The target was a DUF3256 family protein from an unclassified Prevotella, and the sequence used may be one domain of it. Its binding site spanned a set of strands and the loops around them. The binder was a nanobody of 119 residues.

Target sequence: MKKLICFVALAFMMTININAQRKMAALFKEMPDSILSVLTKNNRLDMIDFMDAKMKAQVTNLLEGKSEMTMLSDDSLKIKMSDVMSIKMMVVDAKEEYDSCKQVVCMISTYTIPSTGDYESIVNYYSVKWHPLENPNLVVPLAPVPTSFKHDEKVMSTKPVY

Starting nanobody: QVQLVESGGGLVQPGGSLRLSCAASGFTLSSYINYWVRQAPGKGPEWLSHMLPDGSTGKYTDSVKGRFTISRDNAKNTLYLQMNSLKPDDTAVYYCVADPVYFPFFDYWGQGTQVTVSS

Predicted structure:
């Protein structure tokens, strides 16, 4: 019964998901290397495979440093690219179509300024086919990016380790 | 002092329900992206869904979609997870997480609350 229910549920989800499926994992696998050129396609595939296996998703990048995917959900991901740079991505809803889809990818790149320890963030938007978008019409706009901002020394408990 | 404190975990039979709470103090929860995350023994974290500052929710992971619902009471500065039709595979420590969006590496995590679904 569980095996039969599982097969029926899987087939049903595949049919329903054709119209609603903009999963972050699939988008990230299809992302052109040029958008995050420090990661190879194999790096990205390995990160996804490790996250799917509920394992630490750390890879050696093209600069011989360690990069780790620390979060992956159906619509979001986070990557610690290095000790000084992080990436956050989210699939967000748009009011109009971009490449025949009312969803876009929001990518937030944040890095530490070495001389001060302050942070600086850049936000880029892409269609689901990874074409760059300028100021897409979002259902829920992101809050404005601060110019630069201070490290908050009230940092709380860290996430658990295995 | 900044804290996230989860509560409402416990032992429940398969098919049962639980409501988890996450009370935030020292900061405004709705100024952050809020997540529910679970971690089963010996496994990595599984990110279940999120709530944006405006109260809209992200997609739920497939394993909980239709069974779990995230909500927030801004007046109580508290995030909730309603868990219905619980399964043994839902056994894990459940954490709430507050993400300041533009700060790298510094998600605020609670201590977690244990949920055990015993068949």
């Amino acid at each position: 019964m569980k095996k039969l229910i599982c097969f029926v549920a899987l087939a049903f989800m595949m049919t329903i998901n054709i119209n609603a499926q903009r999963k972050m994992a699939a988008l990230f696998k299809e992302m052109p290397d040029s958008i995050l050129s420090v990661l190879t396609k194999n790096n990205r595939l390995d990160m996804i495979d490790f996250m799917d296996a509920k394992m630490k998703a750390q890879v050696t990048n093209l600069l011989e440093g360690k990069s780790e995917m620390t979060m992956l959900s159906d619509d979001s991901l986070k990557i610690k690219m290095s000790d000084v740079m992080s990436i956050k991505m989210m699939v967000v809803d748009a009011k109009e179509e971009y490449d025949s889809c009312k969803q876009v990818v929001c990518m937030i790149s944040t890095y530490t300024i070495p001389s001060t320890g302050d942070y600086e963030s850049i936000v880029n938007y892409y269609s689901v086919k990874w074409h760059p978008l300028e100021n897409p019409n979002l259902v829920v706009p992101l809050a404005p990016v601060p110019t630069s901002f201070k490290h908050d020394e009230k940092v709380m408990s860290t996430k658990p380790v295995y | 002092q900044v804290q996230l404190v989860e509560s409402g975990g416990g032992l429940v039979q398969p098919g049962g329900s639980l409501r988890l709470s996450c009370a935030a103090s020292g900061f405004t929860l709705s100024s952050y992206i809020n997540y529910w995350v679970r971690q089963a023994p010996g496994k990595g974290p599984e990110w279940l869904s999120h709530m944006l500052p405006d109260g809209s929710t992200g997609k739920y992971t497939d394993s909980v979609k239709g069974r779990f619902t995230i909500s927030r009471d801004n007046a109580k500065n508290t995030l909730y997870l309603q868990m219905n039709s619980l399964k043994p595979d839902d056994t894990a420590v459940y954490y709430c997480v507050a993400d300041p969006v533009y700060f790298p590496f510094f998600d605020y995590w609670g201590q977690g609350t244990q949920v055990t679904v015993s068949s």

All structures and binding effects were computed, not measured. Numbering is sequential along each chain and follows no antibody scheme.

In the starting model, binder CDR3 lay across the strands, where Asp99 formed salt bridges with target Lys78 and Lys88, and binder Asp107 also paired with Lys78. Binder Tyr35 and Trp47 rested on target Met71, and binder Ile33 and His50 on target Met90.

The first candidate changed proline 104 to alanine in CDR3, where the proline ring had rested against target Thr110 and Tyr119. It was superior by the score and became the running best. Ala104 sat against target Ser86 and Ile87 and made a backbone hydrogen bond to Thr110, while binder Pro100 gained one to target Lys88. Alanine has the backbone NH that proline lacks and is less constrained, which probably let the loop settle along the strands.

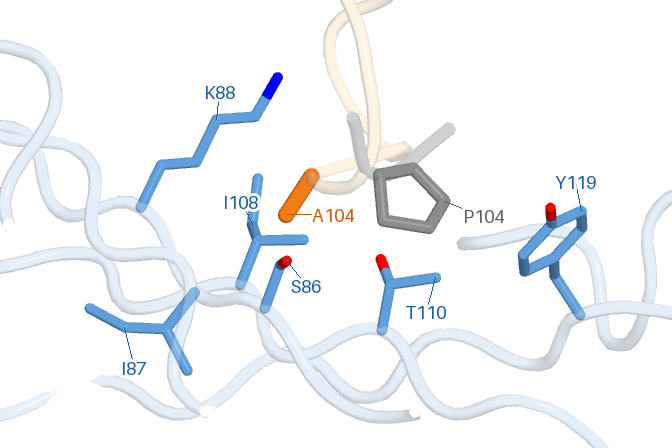
Proline 104 to alanine, with the old side chain in gray, the new one in orange, and target residues including Ser86, Ile87 and Thr110 in blue. Throughout, dashed lines are the polar contacts of just the one model drawn; only those that persist from model to model count as bonds in the text.

With Ala104 carried forward, a candidate changed phenylalanine 105 to histidine. This CDR3 ring had covered target Asp83 through Ser86, along with Thr110, Tyr111 and Tyr119. The predicted effect was neutral, and the substitution was not kept. His105 retained target Thr110 and Tyr119 and hydrogen-bonded to Thr112, a polar contact that may have offset the lost packing.

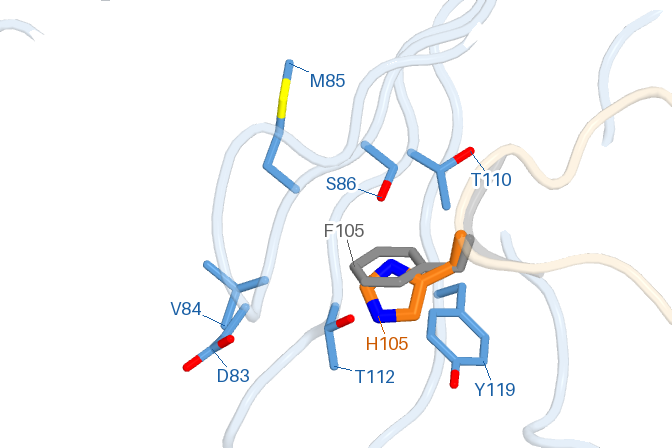
Phenylalanine 105 to histidine, near target Met85, Thr110, Thr112 and Tyr119.

In CDR2, glycine 58 to leucine replaced a residue that only grazed target Asp75. The candidate scored level with the running best, which stood. Leucine found no lasting partner, so its added hydrophobic surface apparently went unused. Neighbouring binder Lys59 lost its contacts with target Asp74 and Asp75 at no evident cost.

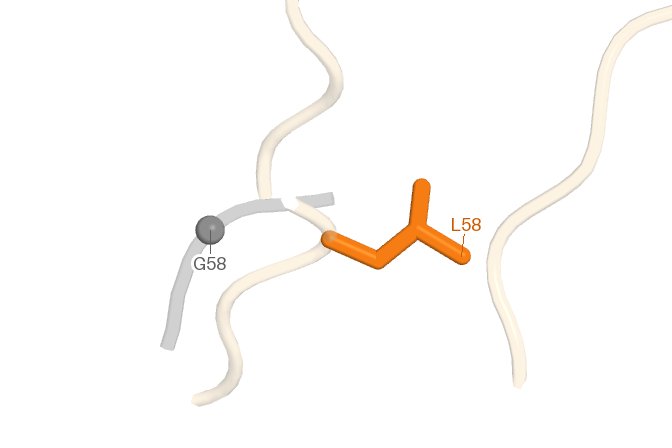
Glycine 58 to leucine, with the old binder laid onto the new pose and no target residue close enough to draw.

The next candidate combined isoleucine 33 to threonine in CDR1, glycine 58 to leucine, and tyrosine 102 to arginine in CDR3. Ile33 had touched target Met90, and Gly58 had brushed Asp75. Tyr102 had lain among target Ile108, Val123, Leu142, Ala143, Val145 and Pro146, hydrogen-bonding to the Ala143 backbone and, through its own backbone, to Ser121. The predicted effect was strongly negative, and all three were dropped. The pose shifted, Thr33 and Leu58 had no stable contacts, and Arg102 kept only target Ala143 and Val145. A charge probably suited this nonpolar patch poorly, although its share of the loss was not isolated.

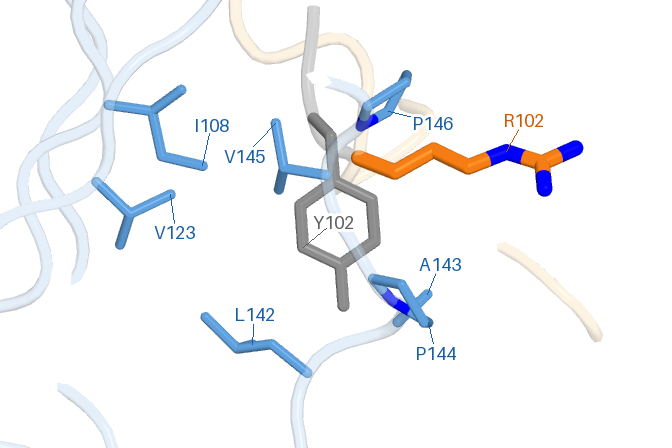
Tyrosine 102 to arginine, among target Ile108, Val123 and Leu142 through Pro146.

Tyrosine 108 to asparagine altered the end of CDR3, where the ring had leaned on target Val155. This candidate was far inferior by the score and was set aside. It could not be placed reliably on the target, so no new contacts could be read. A small polar amide may have been unable to cover the valine or support the loop as the ring had.

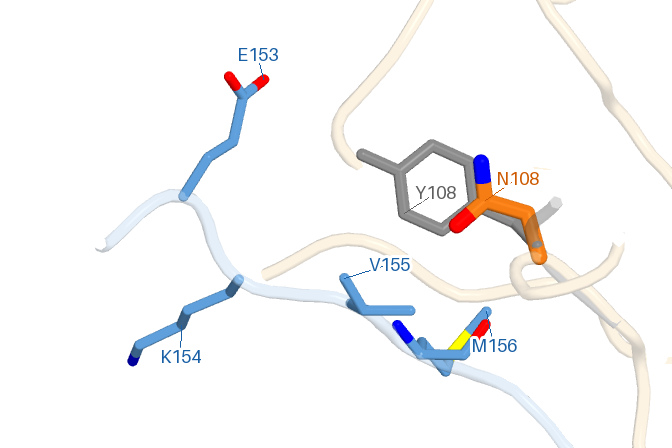
Tyrosine 108 to asparagine, laid onto the earlier pose beside target Glu153 through Met156.

Another CDR3 candidate changed aspartate 99 to tyrosine, replacing the carboxylate that paired with target Lys78 and Lys88. A large negative effect was predicted, and Asp99 stayed. No dependable binding geometry emerged. The likely cause was the loss of a negative charge between two lysines, perhaps compounded by the bulk of the ring.

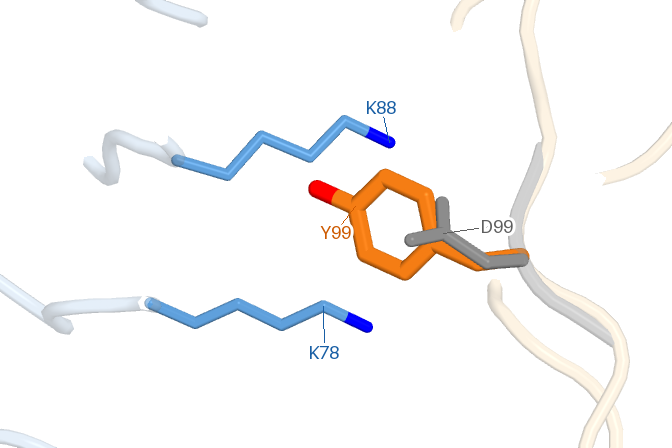
Aspartate 99 to tyrosine, laid onto the earlier pose with target Lys78 and Lys88.

Tyrosine 102 to histidine was then tested alone, at the position that met the target's nonpolar patch around Val123 and Val145. The score was essentially unchanged, and tyrosine was retained. His102 lost target Ile108 and Val123 but kept the loop contacts and the hydrogen bonds to Ser121 and Ala143. A flat ring able to donate a hydrogen bond seemed sufficient here.

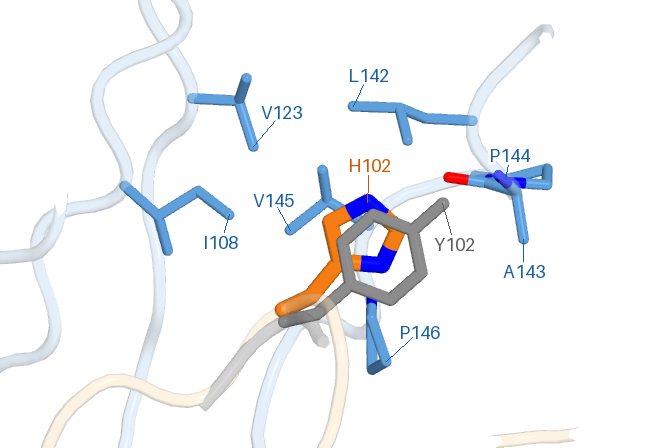
Tyrosine 102 to histidine, with target Ile108, Val123, Ala143 and Val145.

Proline 100 to tyrosine changed a CDR3 residue whose only contact was a backbone hydrogen bond to target Lys88. The candidate was neither superior nor inferior by the score and was not adopted. Tyr100 preserved that bond and reached target Phe149, while binder Phe105 lost target Asp83 and Val84. Gains and losses along the loop may have cancelled.

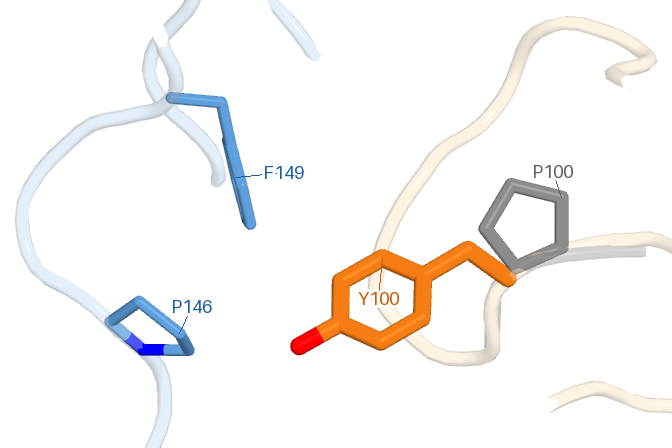
Proline 100 to tyrosine, near target Pro146 and Phe149.

Phenylalanine 103 to tryptophan enlarged a CDR3 residue that touched target Thr110, Tyr119 and Phe149 and bonded through its backbone to Lys88. No appreciable effect was predicted, so the running best stood. Trp103 spread over target Tyr119 through Ser121, Pro146, Ser148 and Phe149, but binder positions 100 and 103 both lost their backbone bonds to Lys88. The wider coverage perhaps only compensated for those bonds.

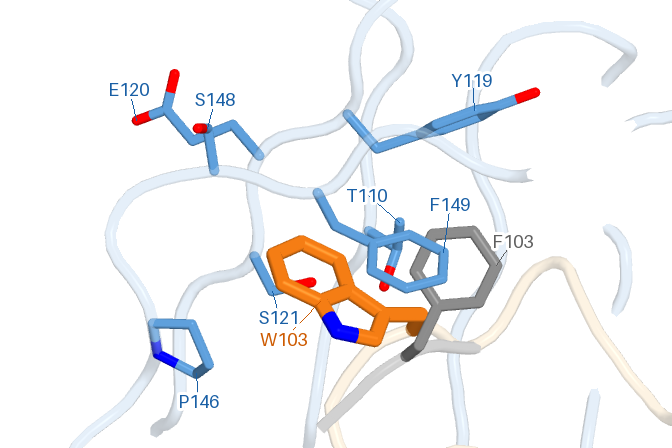
Phenylalanine 103 to tryptophan, with target Thr110, Tyr119, Pro146 and Phe149.

Three substitutions followed together: tyrosine 35 to lysine in CDR1, lysine 59 to serine in CDR2, and aspartate 99 to serine. On the target, Tyr35 had contacted Met71, Lys59 had met Asp74 and Asp75, and Asp99 had bridged Lys78 and Lys88. By the score the combination was far inferior, and it was discarded. The modelling gave no trustworthy arrangement of the complex. This agreed with the earlier replacement of Asp99, although either of the other substitutions could have contributed.

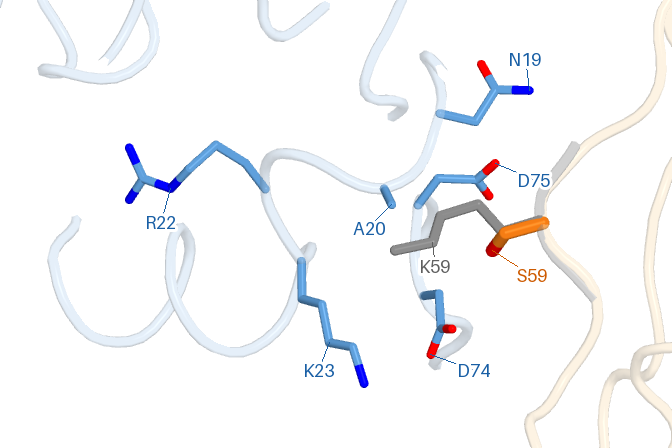
Lysine 59 to serine, laid onto the earlier pose near target Arg22, Lys23, Asp74 and Asp75.

Another combination joined lysine 59 to histidine with phenylalanine 103 to isoleucine and phenylalanine 106 to aspartate. Lys59 had lain by target Asp74 and Asp75, Phe103 had touched target Thr110, Tyr119 and Phe149, and Phe106 in CDR3 had lacked a consistent partner. The predicted effect was positive, and all three joined Ala104 in the running best. His59 added a contact with target Gln21 and a hydrogen bond to Asp74. Ile103 kept target Tyr119, Phe149 and the backbone bond to Lys88, while Asp106 hydrogen-bonded to Tyr119. Binder Tyr102 also gained a backbone bond to target Thr110. The added hydrogen bonds plausibly helped, but no single substitution could be credited.

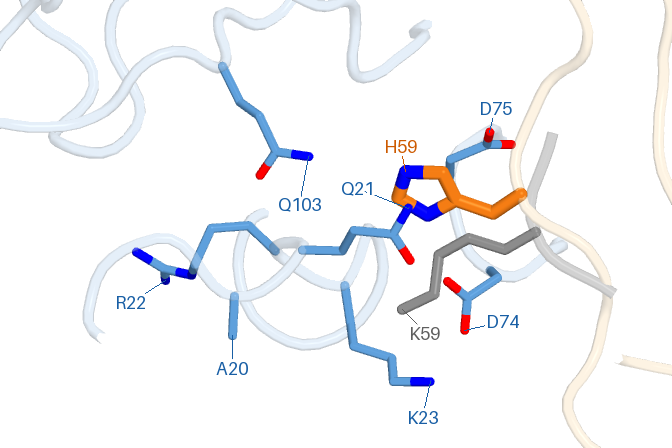
Lysine 59 to histidine, with target Gln21, Arg22, Asp74 and Asp75.

On that background, histidine 59 to aspartate replaced the ring that touched target Gln21 and hydrogen-bonded to Asp74. The candidate was inferior by the score, and His59 remained. Asp59 kept the backbone bond to target Asp75 but lost both of those interactions. Its carboxylate lay close to those of Asp74 and Asp75, making charge repulsion a likely explanation.

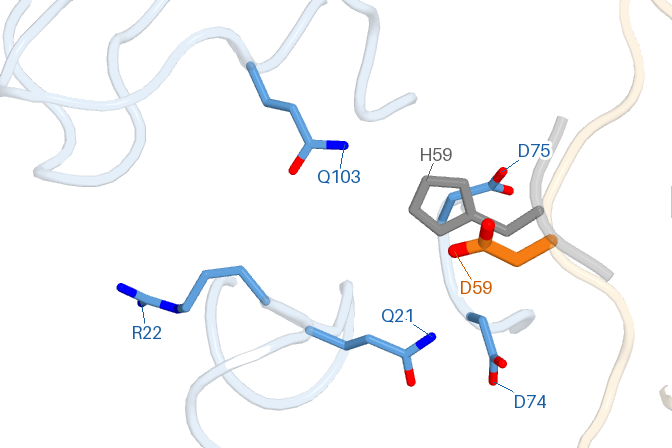
Histidine 59 to aspartate, beside target Gln21, Asp74 and Asp75.

The following candidate carried tyrosine 35 to leucine, tyrosine 102 to phenylalanine and alanine 104 to glycine. Tyr35 had rested on target Met71, Tyr102 had occupied the nonpolar patch and bonded to Ala143, and Ala104 had lain along target Ser86 through Lys88. The predicted effect was negative and large, so none was kept. In a shifted pose, Leu35 still touched Met71, but Phe102 held only target Val145 and Ser121, and Gly104 made only glancing contact. Losing the tyrosine hydroxyl and loosening the backbone with glycine may have unseated CDR3, though the three effects could not be separated.

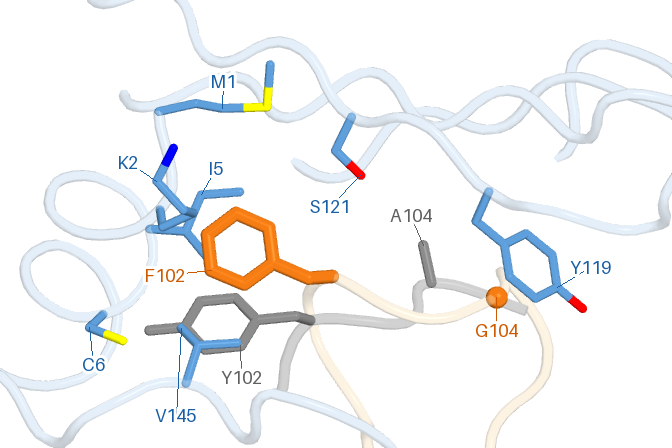
Tyrosine 102 to phenylalanine and alanine 104 to glycine, with target residues including Ile5, Tyr119, Ser121 and Val145.

Tyrosine 35 to phenylalanine was then combined with histidine 59 to arginine and phenylalanine 105 to histidine. On the target, Tyr35 had touched Met71, His59 had met Gln21, Asp74 and Asp75, and Phe105 had covered Met85, Ser86, Thr110 and Tyr119. The candidate roughly matched the running best and did not replace it. Phe35 kept Met71, Arg59 formed a salt bridge with Asp74 and bonded to the target Arg22 backbone, and His105 lost Met85. The hydroxyl at position 35 seemed dispensable, and any benefit of the salt bridge may have been offset by losses in CDR3.

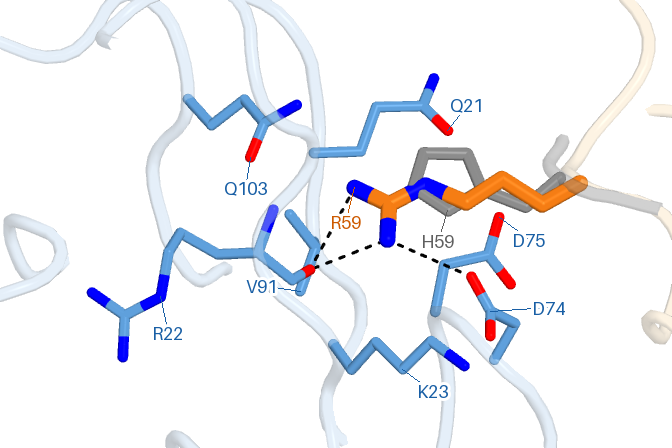
Histidine 59 to arginine, near target Gln21, Arg22, Asp74 and Asp75.

Phenylalanine 105 to histidine was also tried alone on this running best, where the ring met target Met85, Ser86, Thr110 and Tyr119. Once again the predicted effect was neutral, and phenylalanine stayed. His105 held all but Met85, which suggested that either ring could supply the packing needed.

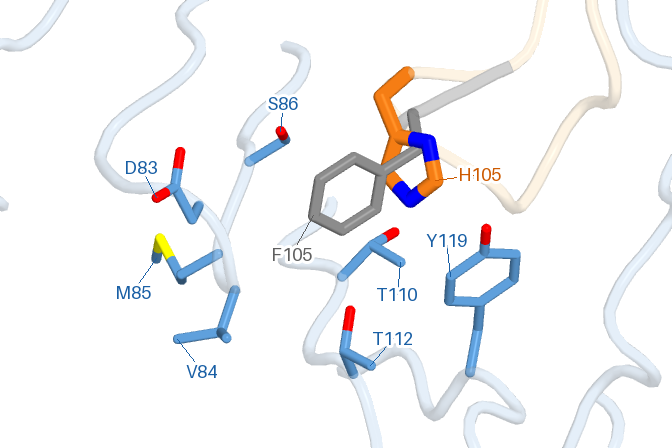
Phenylalanine 105 to histidine, with target Met85, Ser86, Thr110 and Tyr119.

Isoleucine 33 to leucine moved a side-chain branch in CDR1, at the contact with target Met90. The score hardly moved, and the substitution was not retained. Leu33 only skimmed target Lys88 and Met90, so close packing at this position appeared to matter little.

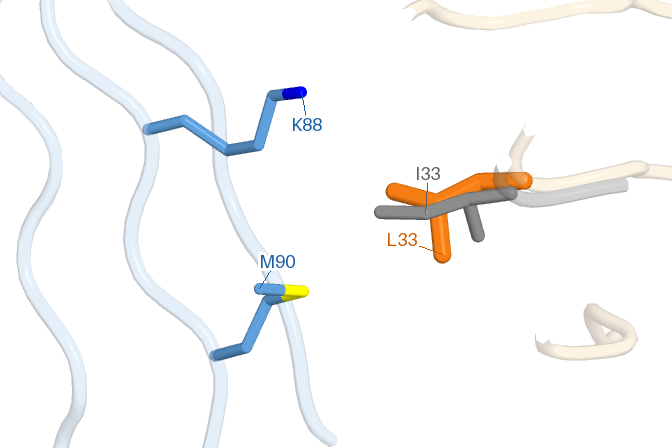
Isoleucine 33 to leucine, beside target Lys88 and Met90.

The best design overall carried proline 104 to alanine, lysine 59 to histidine, phenylalanine 103 to isoleucine and phenylalanine 106 to aspartate. It was far superior to the start by the score, and its interface was predicted with moderate confidence.

Final nanobody: QVQLVESGGGLVQPGGSLRLSCAASGFTLSSYINYWVRQAPGKGPEWLSHMLPDGSTGHYTDSVKGRFTISRDNAKNTLYLQMNSLKPDDTAVYYCVADPVYIAFDDYWGQGTQVTVSS

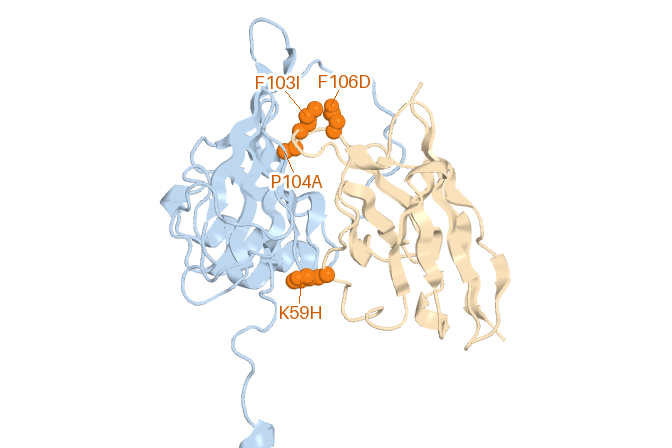
The whole final complex, with the target in pale blue, the binder in pale orange, and side chains that differ from the start as orange spheres.

The predictions favored a binder whose CDR3 carried the interface, with backbone hydrogen bonds to target Lys88, Thr110 and Ser121. Within that loop they favored aspartate at 99 facing target Lys78 and Lys88, a hydrogen-bonding ring such as tyrosine or histidine at 102, alanine over proline at 104, and tyrosine over asparagine at 108. Histidine at 59, isoleucine at 103 and aspartate at 106 were favored as a set. Binder positions 33, 58, 100 and 105 tolerated the single substitutions tried, and extra bulk at 58, 100 or 103 brought no predicted gain.

The predictions disfavored replacing binder Asp99 or placing an acid at 59 beside target Asp74 and Asp75. Arginine or phenylalanine at 102, glycine at 104 and nonaromatic residues at 35 also warranted caution, although each was seen only in combination with other substitutions.